Scientist: This site on a bacterial DUF721 domain-containing protein mixes greasy side chains, exposed backbone and acidic residues. How does a nanobody cover the first while satisfying the polar groups?

The target is: MTKPRTSTTRELFGIIGKFPNASKIQAQWNAYFKKEGIDAFMDRYKTSVENLPERLSEMFHFDRRMYLVGSDLQEAIIPLLDELDEMAQNKGKVNVILNRKGVFSGKYEVDLSAKKLLS

The starting nanobody, numbered sequentially rather than by an antibody scheme, is: QVQLVESGGGLVQAGGSLRLSCAASRRTPNIARVAWFRQAPGKEREFVAKIWLILDFKTYGDSVKGRFTISRDKGKNTVYLQMDSLKPEDTAVYYCAAKELRRSGGGPRFKEYWGQGTQVTVSS

A model of the two together, with the target as the first chain:
Amino acid sequence: MTKPRTSTTRELFGIIGKFPNASKIQAQWNAYFKKEGIDAFMDRYKTSVENLPERLSEMFHFDRRMYLVGSDLQEAIIPLLDELDEMAQNKGKVNVILNRKGVFSGKYEVDLSAKKLLS
Amino acid sequence: QVQLVESGGGLVQAGGSLRLSCAASRRTPNIARVAWFRQAPGKEREFVAKIWLILDFKTYGDSVKGRFTISRDKGKNTVYLQMDSLKPEDTAVYYCAAKELRRSGGGPRFKEYWGQGTQVTVSS
């Protein structure tokens, strides 16, 4: 174990649903956090259409900031959200969810890298 | 077009209970969620409770957690807010709001509806 973190608050991020390269995406995000000195963690949460409500409940209660949403869930999650950006509306799909104090905003982004989504 | 009508407000003594109702003007299977908000004079509107209707999943504002319960009557197209252990600080106009998921040629959109509000007054 390296030195302890000095921050009392860690930002939480999640990958839910099917991605061809989920482990690579997770590693790229966590490497970005480490490189930039951001006290944050990207994790993978096992998710099906049937347990989407549980995943969103956890997102609220644990204050998870963002989910990346895999192809199997991108339409099914829409009825559970509070807002959709214009691209998500046009495509009928959501691949990013932001949580702002329990307001779930669905977005469709072409680039899912941490650098693009967090800048 | 959906109209929301709140009812059940009134005057109650501290420690008492009220049940608010939010009824939609017609049965609408595409209402995704209903929420209660409140606004006291001179204050910002405050989130109270939310229910996702399809999932029967509920969240509450910190100030009401443990005292208020949101629920729905699946047969009556009505959402309720049971308010117990009322305090003078709960005095406000209570609004229900609903979000309908609409699917049109431009893709999915949320349309938001608000009721006119019902006054709740909690006396000491």

Colleague: Structures and outcomes here are computed, not measured, with each effect on binding judged from how a structure predictor rates the interface. Each variant is compared with the template, the best design so far.

Scientist: What does F57P do in CDR2?

Colleague: The score is about level, so the template stays. Proline trades phenylalanine's contact with target Ser57 for one with Pro53, while binder Leu55 loses target Leu80.

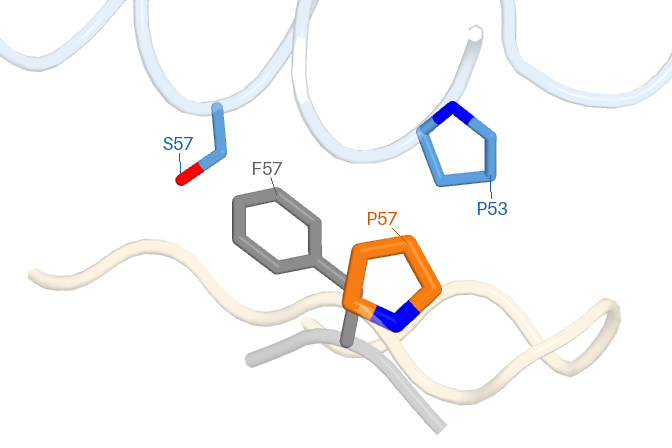
F57P near target Pro53 and Ser57, with the old side chain gray, the new one orange and target residues blue. These views use one predicted model apiece and draw its polar contacts as dashes; only those that persist from model to model count as bonds in the text.

Scientist: And P108V, in CDR3?

Colleague: That is superior by the score and becomes the template. Valine keeps proline's packing against target Ile78 and Gly92, gives up Leu84, and forms a backbone hydrogen bond with Gln89. Proline lacks an amide hydrogen, so supplying one plausibly helps. Binder Ala32 also reaches target Pro79.

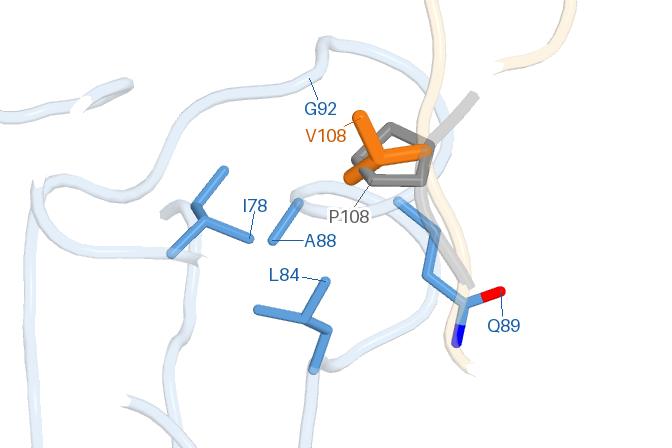
P108V with target Ile78, Leu84, Gln89 and Gly92.

Scientist: What about W52Y, in CDR2?

Colleague: It makes no real difference to the score and is dropped. Tryptophan only grazes the target in this model, whereas tyrosine lies against Pro79, Leu80 and Leu81 and hydrogen-bonds to Asp82 and the Leu80 backbone. The richer contacts do not explain the tie.

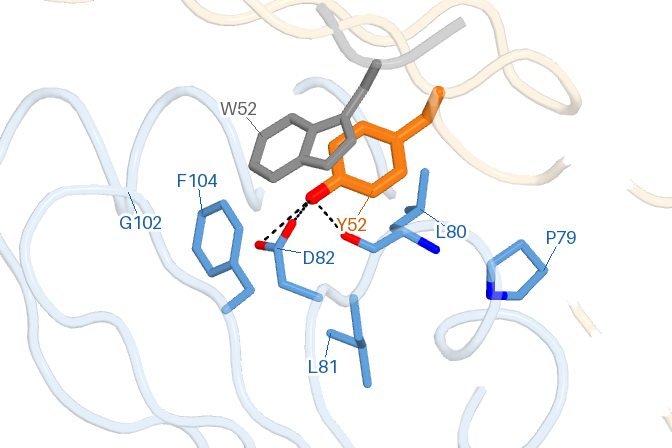
W52Y with target Pro79, Leu80, Leu81 and Asp82.

Scientist: How does A32T fare in CDR1?

Colleague: It is expected to be a stronger binder, and is carried forward. Both residues touch target Pro79. Threonine's branched side chain may fit that ring more snugly, though the contacts show no change.

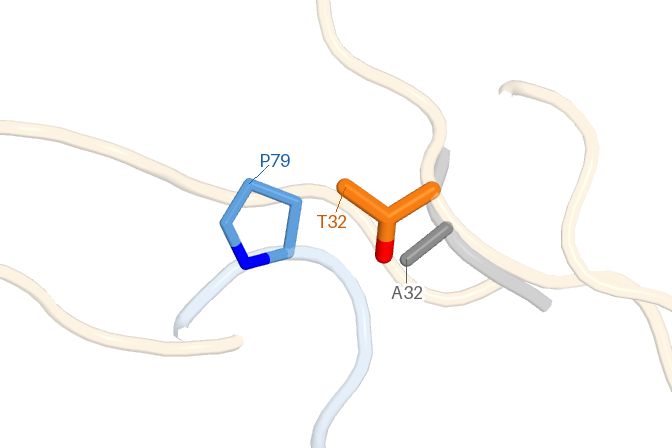
A32T beside target Pro79.

Scientist: Suppose we add a hydroxyl in CDR3, with F110Y?

Colleague: The variant is far inferior by the score, so phenylalanine stays. Both rings lie along target Leu81 through Leu84. Tyrosine hydrogen-bonds to the backbone of Ile78 and Leu81, but neither it nor binder Leu101 now packs against Ile78. Those bonds may not repay the cost of stripping water from a hydroxyl and disturbing the nonpolar fit.

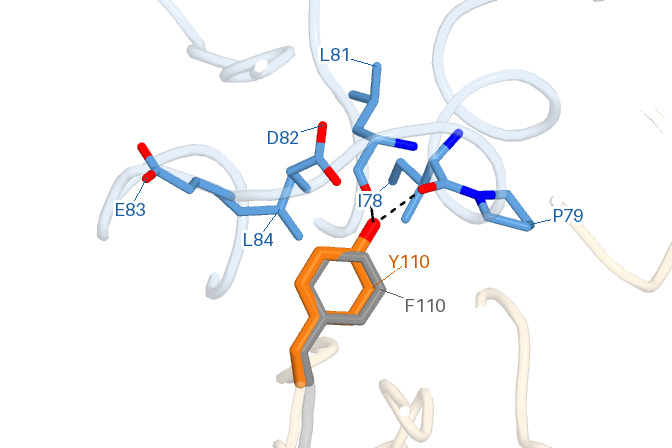
F110Y with target Ile78 and Leu81 through Leu84.

Scientist: And a positive charge, V108K?

Colleague: A much weaker binder is expected, and we keep valine. The backbone bond to target Gln89 and the Gly92 contact survive, but Ile78 is lost. A long, charged chain seems a poor substitute for a compact hydrophobic one.

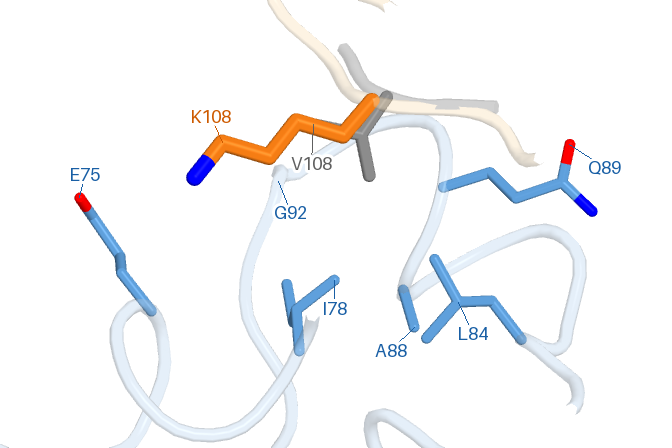
V108K with target Ile78, Gln89 and Gly92.

Scientist: What happens with K50E+L101H+R109F?

Colleague: It is far inferior by the score and is discarded. In the template, binder Lys50 forms a salt bridge with target Asp82, Leu101 covers Ile78 and Pro79, and Arg109 hydrogen-bonds to Gln89 and Asn90. The variant cannot be placed reliably, so its contacts are unknown. Glutamate could repel Asp82, but no mutation can be blamed individually.

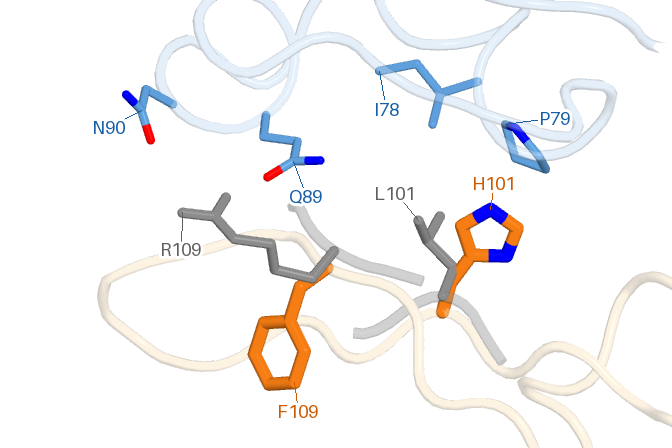
L101H and R109F laid onto the earlier design's pose, with target Ile78, Pro79, Gln89 and Asn90.

Scientist: How about W52M?

Colleague: This one is expected to be a stronger binder and takes over as template. Tryptophan, here modelled against target Leu80 and Phe104 with a hydrogen bond to the Leu80 backbone, gives way to methionine against Leu81 and Asp82. Binder Phe57 gains target Phe60 and Phe104, so the slimmer, flexible side chain may let that ring settle.

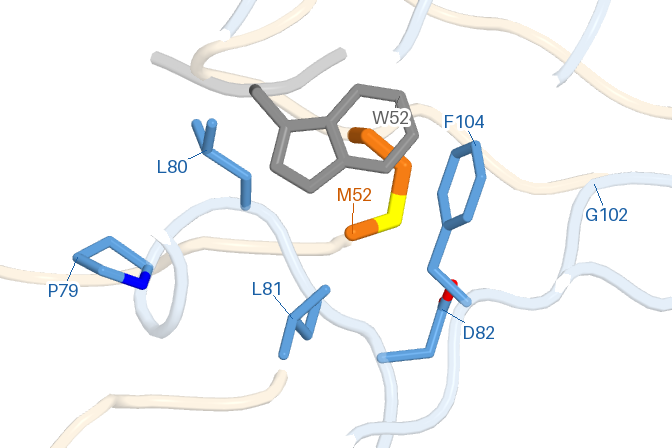
W52M with target Leu80, Leu81, Asp82 and Phe104.

Scientist: What does V108H give?

Colleague: An inferior score, so valine remains. Histidine keeps the same contacts with target Ile78, Gly92 and the Gln89 backbone, so they do not explain the drop. Its polar ring may suit Ile78 less well.

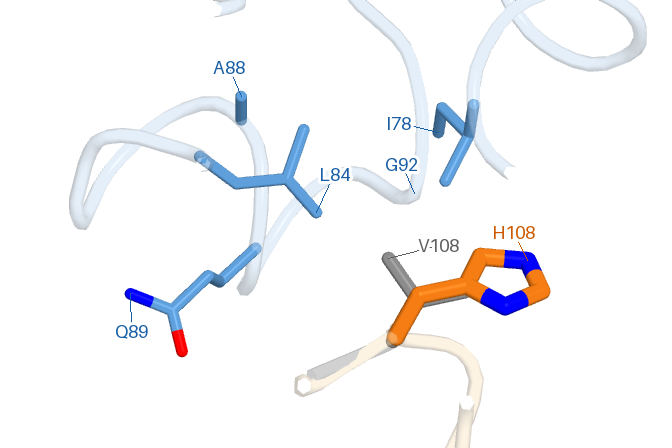
V108H with target Ile78, Gln89 and Gly92.

Scientist: And L101S, in CDR3?

Colleague: We expect a weaker binder and retain leucine. Leucine covers target Ile78 and Pro79, while serine hardly reaches Ile78, and binder Ile54 loses Pro79 too. A small polar residue probably leaves this greasy patch underfilled.

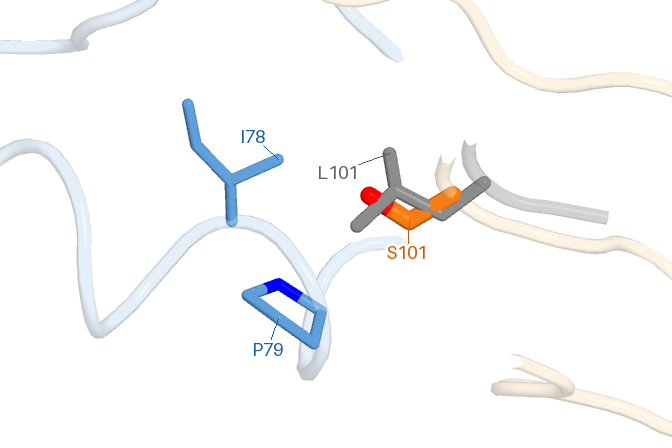
L101S beside target Ile78 and Pro79.

Scientist: What about T32Q?

Colleague: By the score it is inferior, and threonine stays. Glutamine hydrogen-bonds to the backbone of target Leu81 but abandons Pro79, which alanine and threonine both touch. That packing appears to be worth more than the new bond.

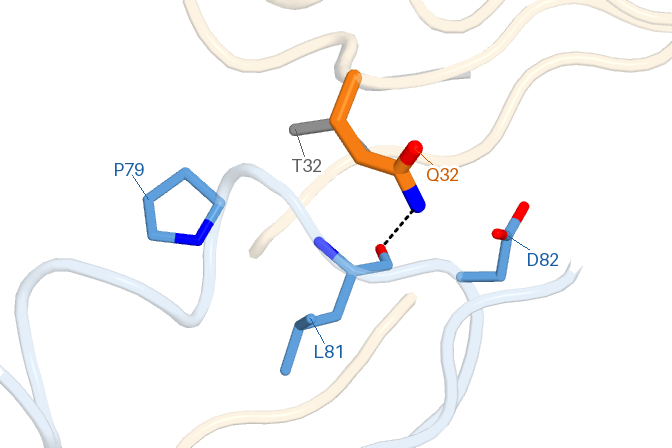
T32Q with target Pro79 and Leu81.

Scientist: How does K50S+L55Y+V108Y come out?

Colleague: It is expected to be a much weaker binder, so the template is unchanged. Ser50 loses lysine's salt bridge to target Asp82 and its hydrogen bond to the Gly102 backbone, though binder Arg33 now pairs with Asp82. Tyr55 keeps leucine's contacts with Pro53 and Leu80, and Tyr108 adds a hydrogen bond to Glu75. Binder Ile54 loses target Pro79 and Leu80. Losing lysine is a plausible cause, but it is not isolated.

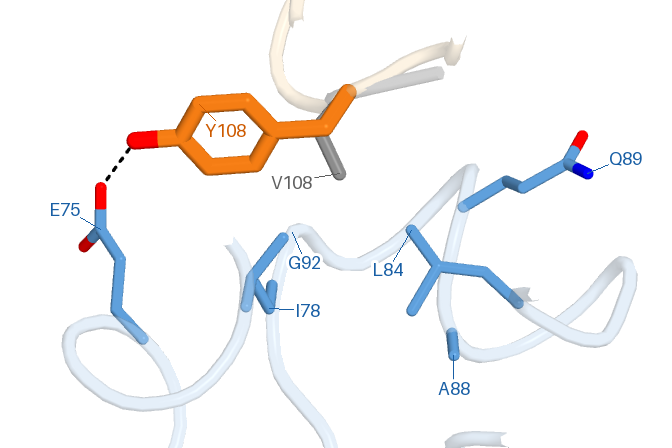
V108Y with target Glu75, Ile78, Gln89 and Gly92.

Scientist: And F57I?

Colleague: The score rates it superior, making it the new template. Isoleucine holds target Phe60 but lets go of Phe104, so the contacts do not account for the gain. A compact, branched hydrophobe may simply fit this helix face better.

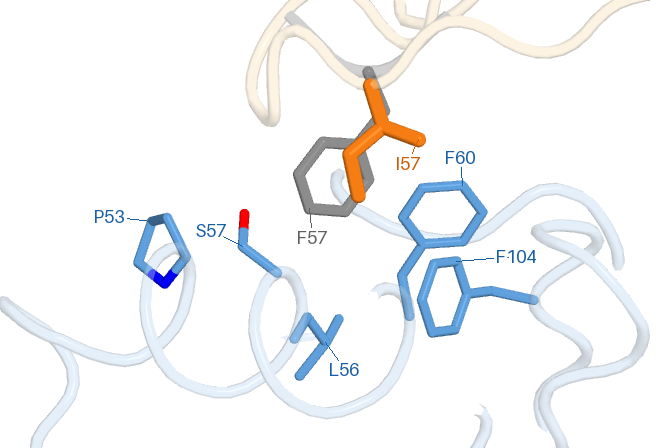
F57I with target Phe60 and Phe104.

Scientist: What does G107S do in CDR3?

Colleague: The score is essentially unchanged, so it is set aside. Glycine only brushes target Gln89, Asn90 and Gly92. Serine rests against Asn90, apparently adding little.

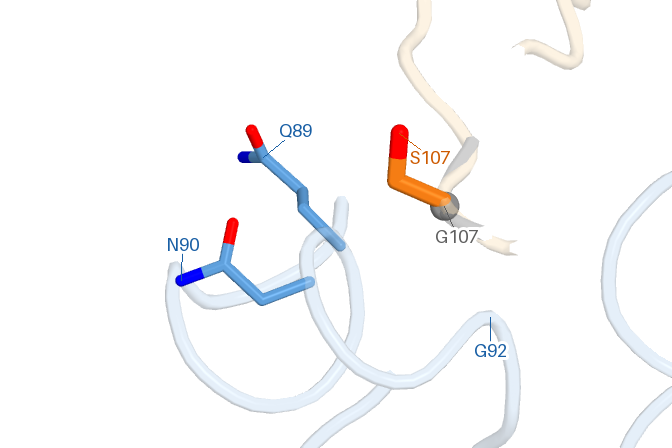
G107S with target Gln89, Asn90 and Gly92.

Scientist: And in combination, as T28D+L55T+G107S?

Colleague: Together they are expected to give a stronger binder, and all are carried forward. Position 28 in CDR1 has no lasting target contact before or after. Thr55 keeps target Pro53 and Leu80 but sheds leucine's contacts with Leu56 and Phe104, while binder Ile57 gains target Ser57 and Phe104. Ser107 again meets Asn90. The smaller residue at 55 may make room for Ile57, but the credit belongs to the set.

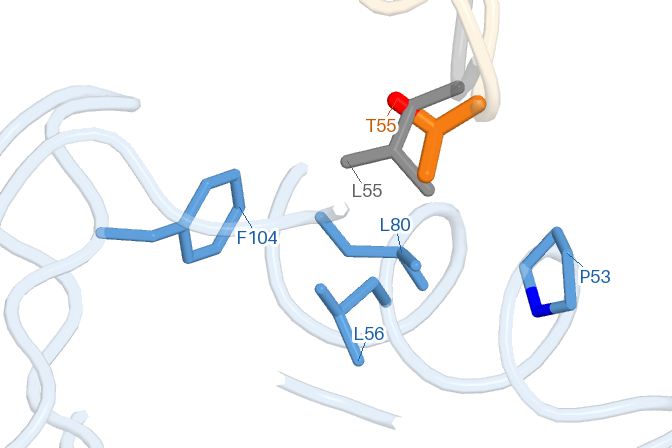
L55T with target Pro53, Leu56, Leu80 and Phe104.

Scientist: What about S107H?

Colleague: It scores about the same, and serine stays. Histidine still leans on target Asn90 and adds a hydrogen bond to its backbone. This position seems tolerant, perhaps because water competes for such bonds.

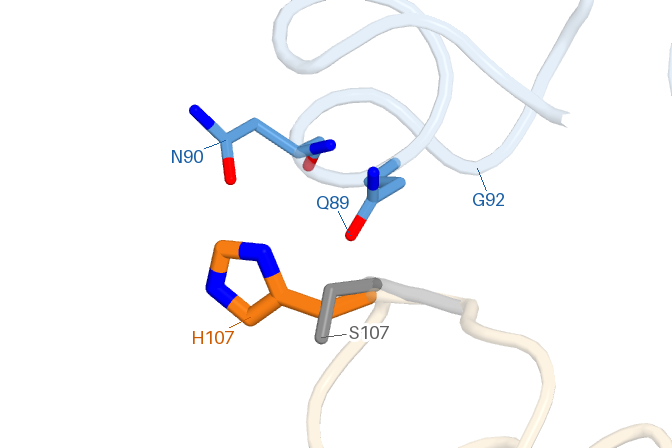
S107H with target Gln89, Asn90 and Gly92.

Scientist: And K50R+L101I+S107A?

Colleague: That is inferior by the score and is not kept. Arg50 preserves the salt bridge with target Asp82 but loses the Gly102 backbone bond. Ile101 holds Pro79 but loses Ile78, and Ala107 still touches Asn90. Either loss could matter, suggesting that matching charge or greasiness is not enough without matching shape.

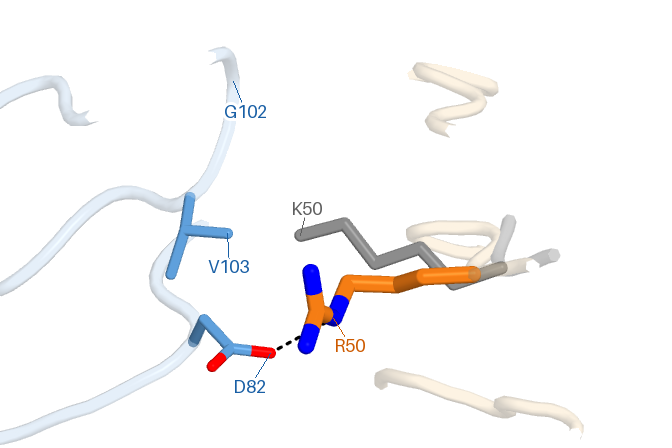
K50R with target Asp82 and Gly102.

Scientist: Which design is best overall?

Colleague: The template carrying T28D+A32T+W52M+L55T+F57I+G107S+P108V. It is far superior to the start by the score, with a confidently predicted interface.

Its sequence is: QVQLVESGGGLVQAGGSLRLSCAASRRDPNITRVAWFRQAPGKEREFVAKIMLITDIKTYGDSVKGRFTISRDKGKNTVYLQMDSLKPEDTAVYYCAAKELRRSGGSVRFKEYWGQGTQVTVSS

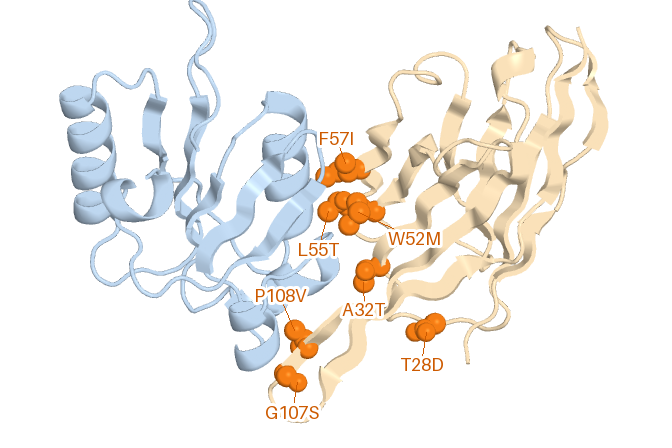
The whole final complex, with the target pale blue, the binder pale orange and side chains that differ from the start as orange spheres.

Scientist: So what does this target want from a binder?

Colleague: The predictions favor close nonpolar packing around target Ile78 through Leu84. That means small, branched Thr32 on Pro79, Leu101 across Ile78 and Pro79, Phe110 along Leu81 through Leu84, and compact Val108 on Ile78 with its backbone bonded to Gln89. In CDR2 they favor flexible Met52 and branched Ile57, the latter against target Phe60 and Phe104, with Ile54 and Thr55 covering Leu80.

Target Asp82 is met by binder Lys50, which also reaches the Gly102 backbone, and by Lys99. Every variant replacing Lys50 scores lower, though always alongside other mutations. Position 107 appears permissive.

The predictions argue against a hydroxyl on the ring at 110, charged or bulky polar residues at 108, a small polar residue at 101, and giving up packing to gain a hydrogen bond.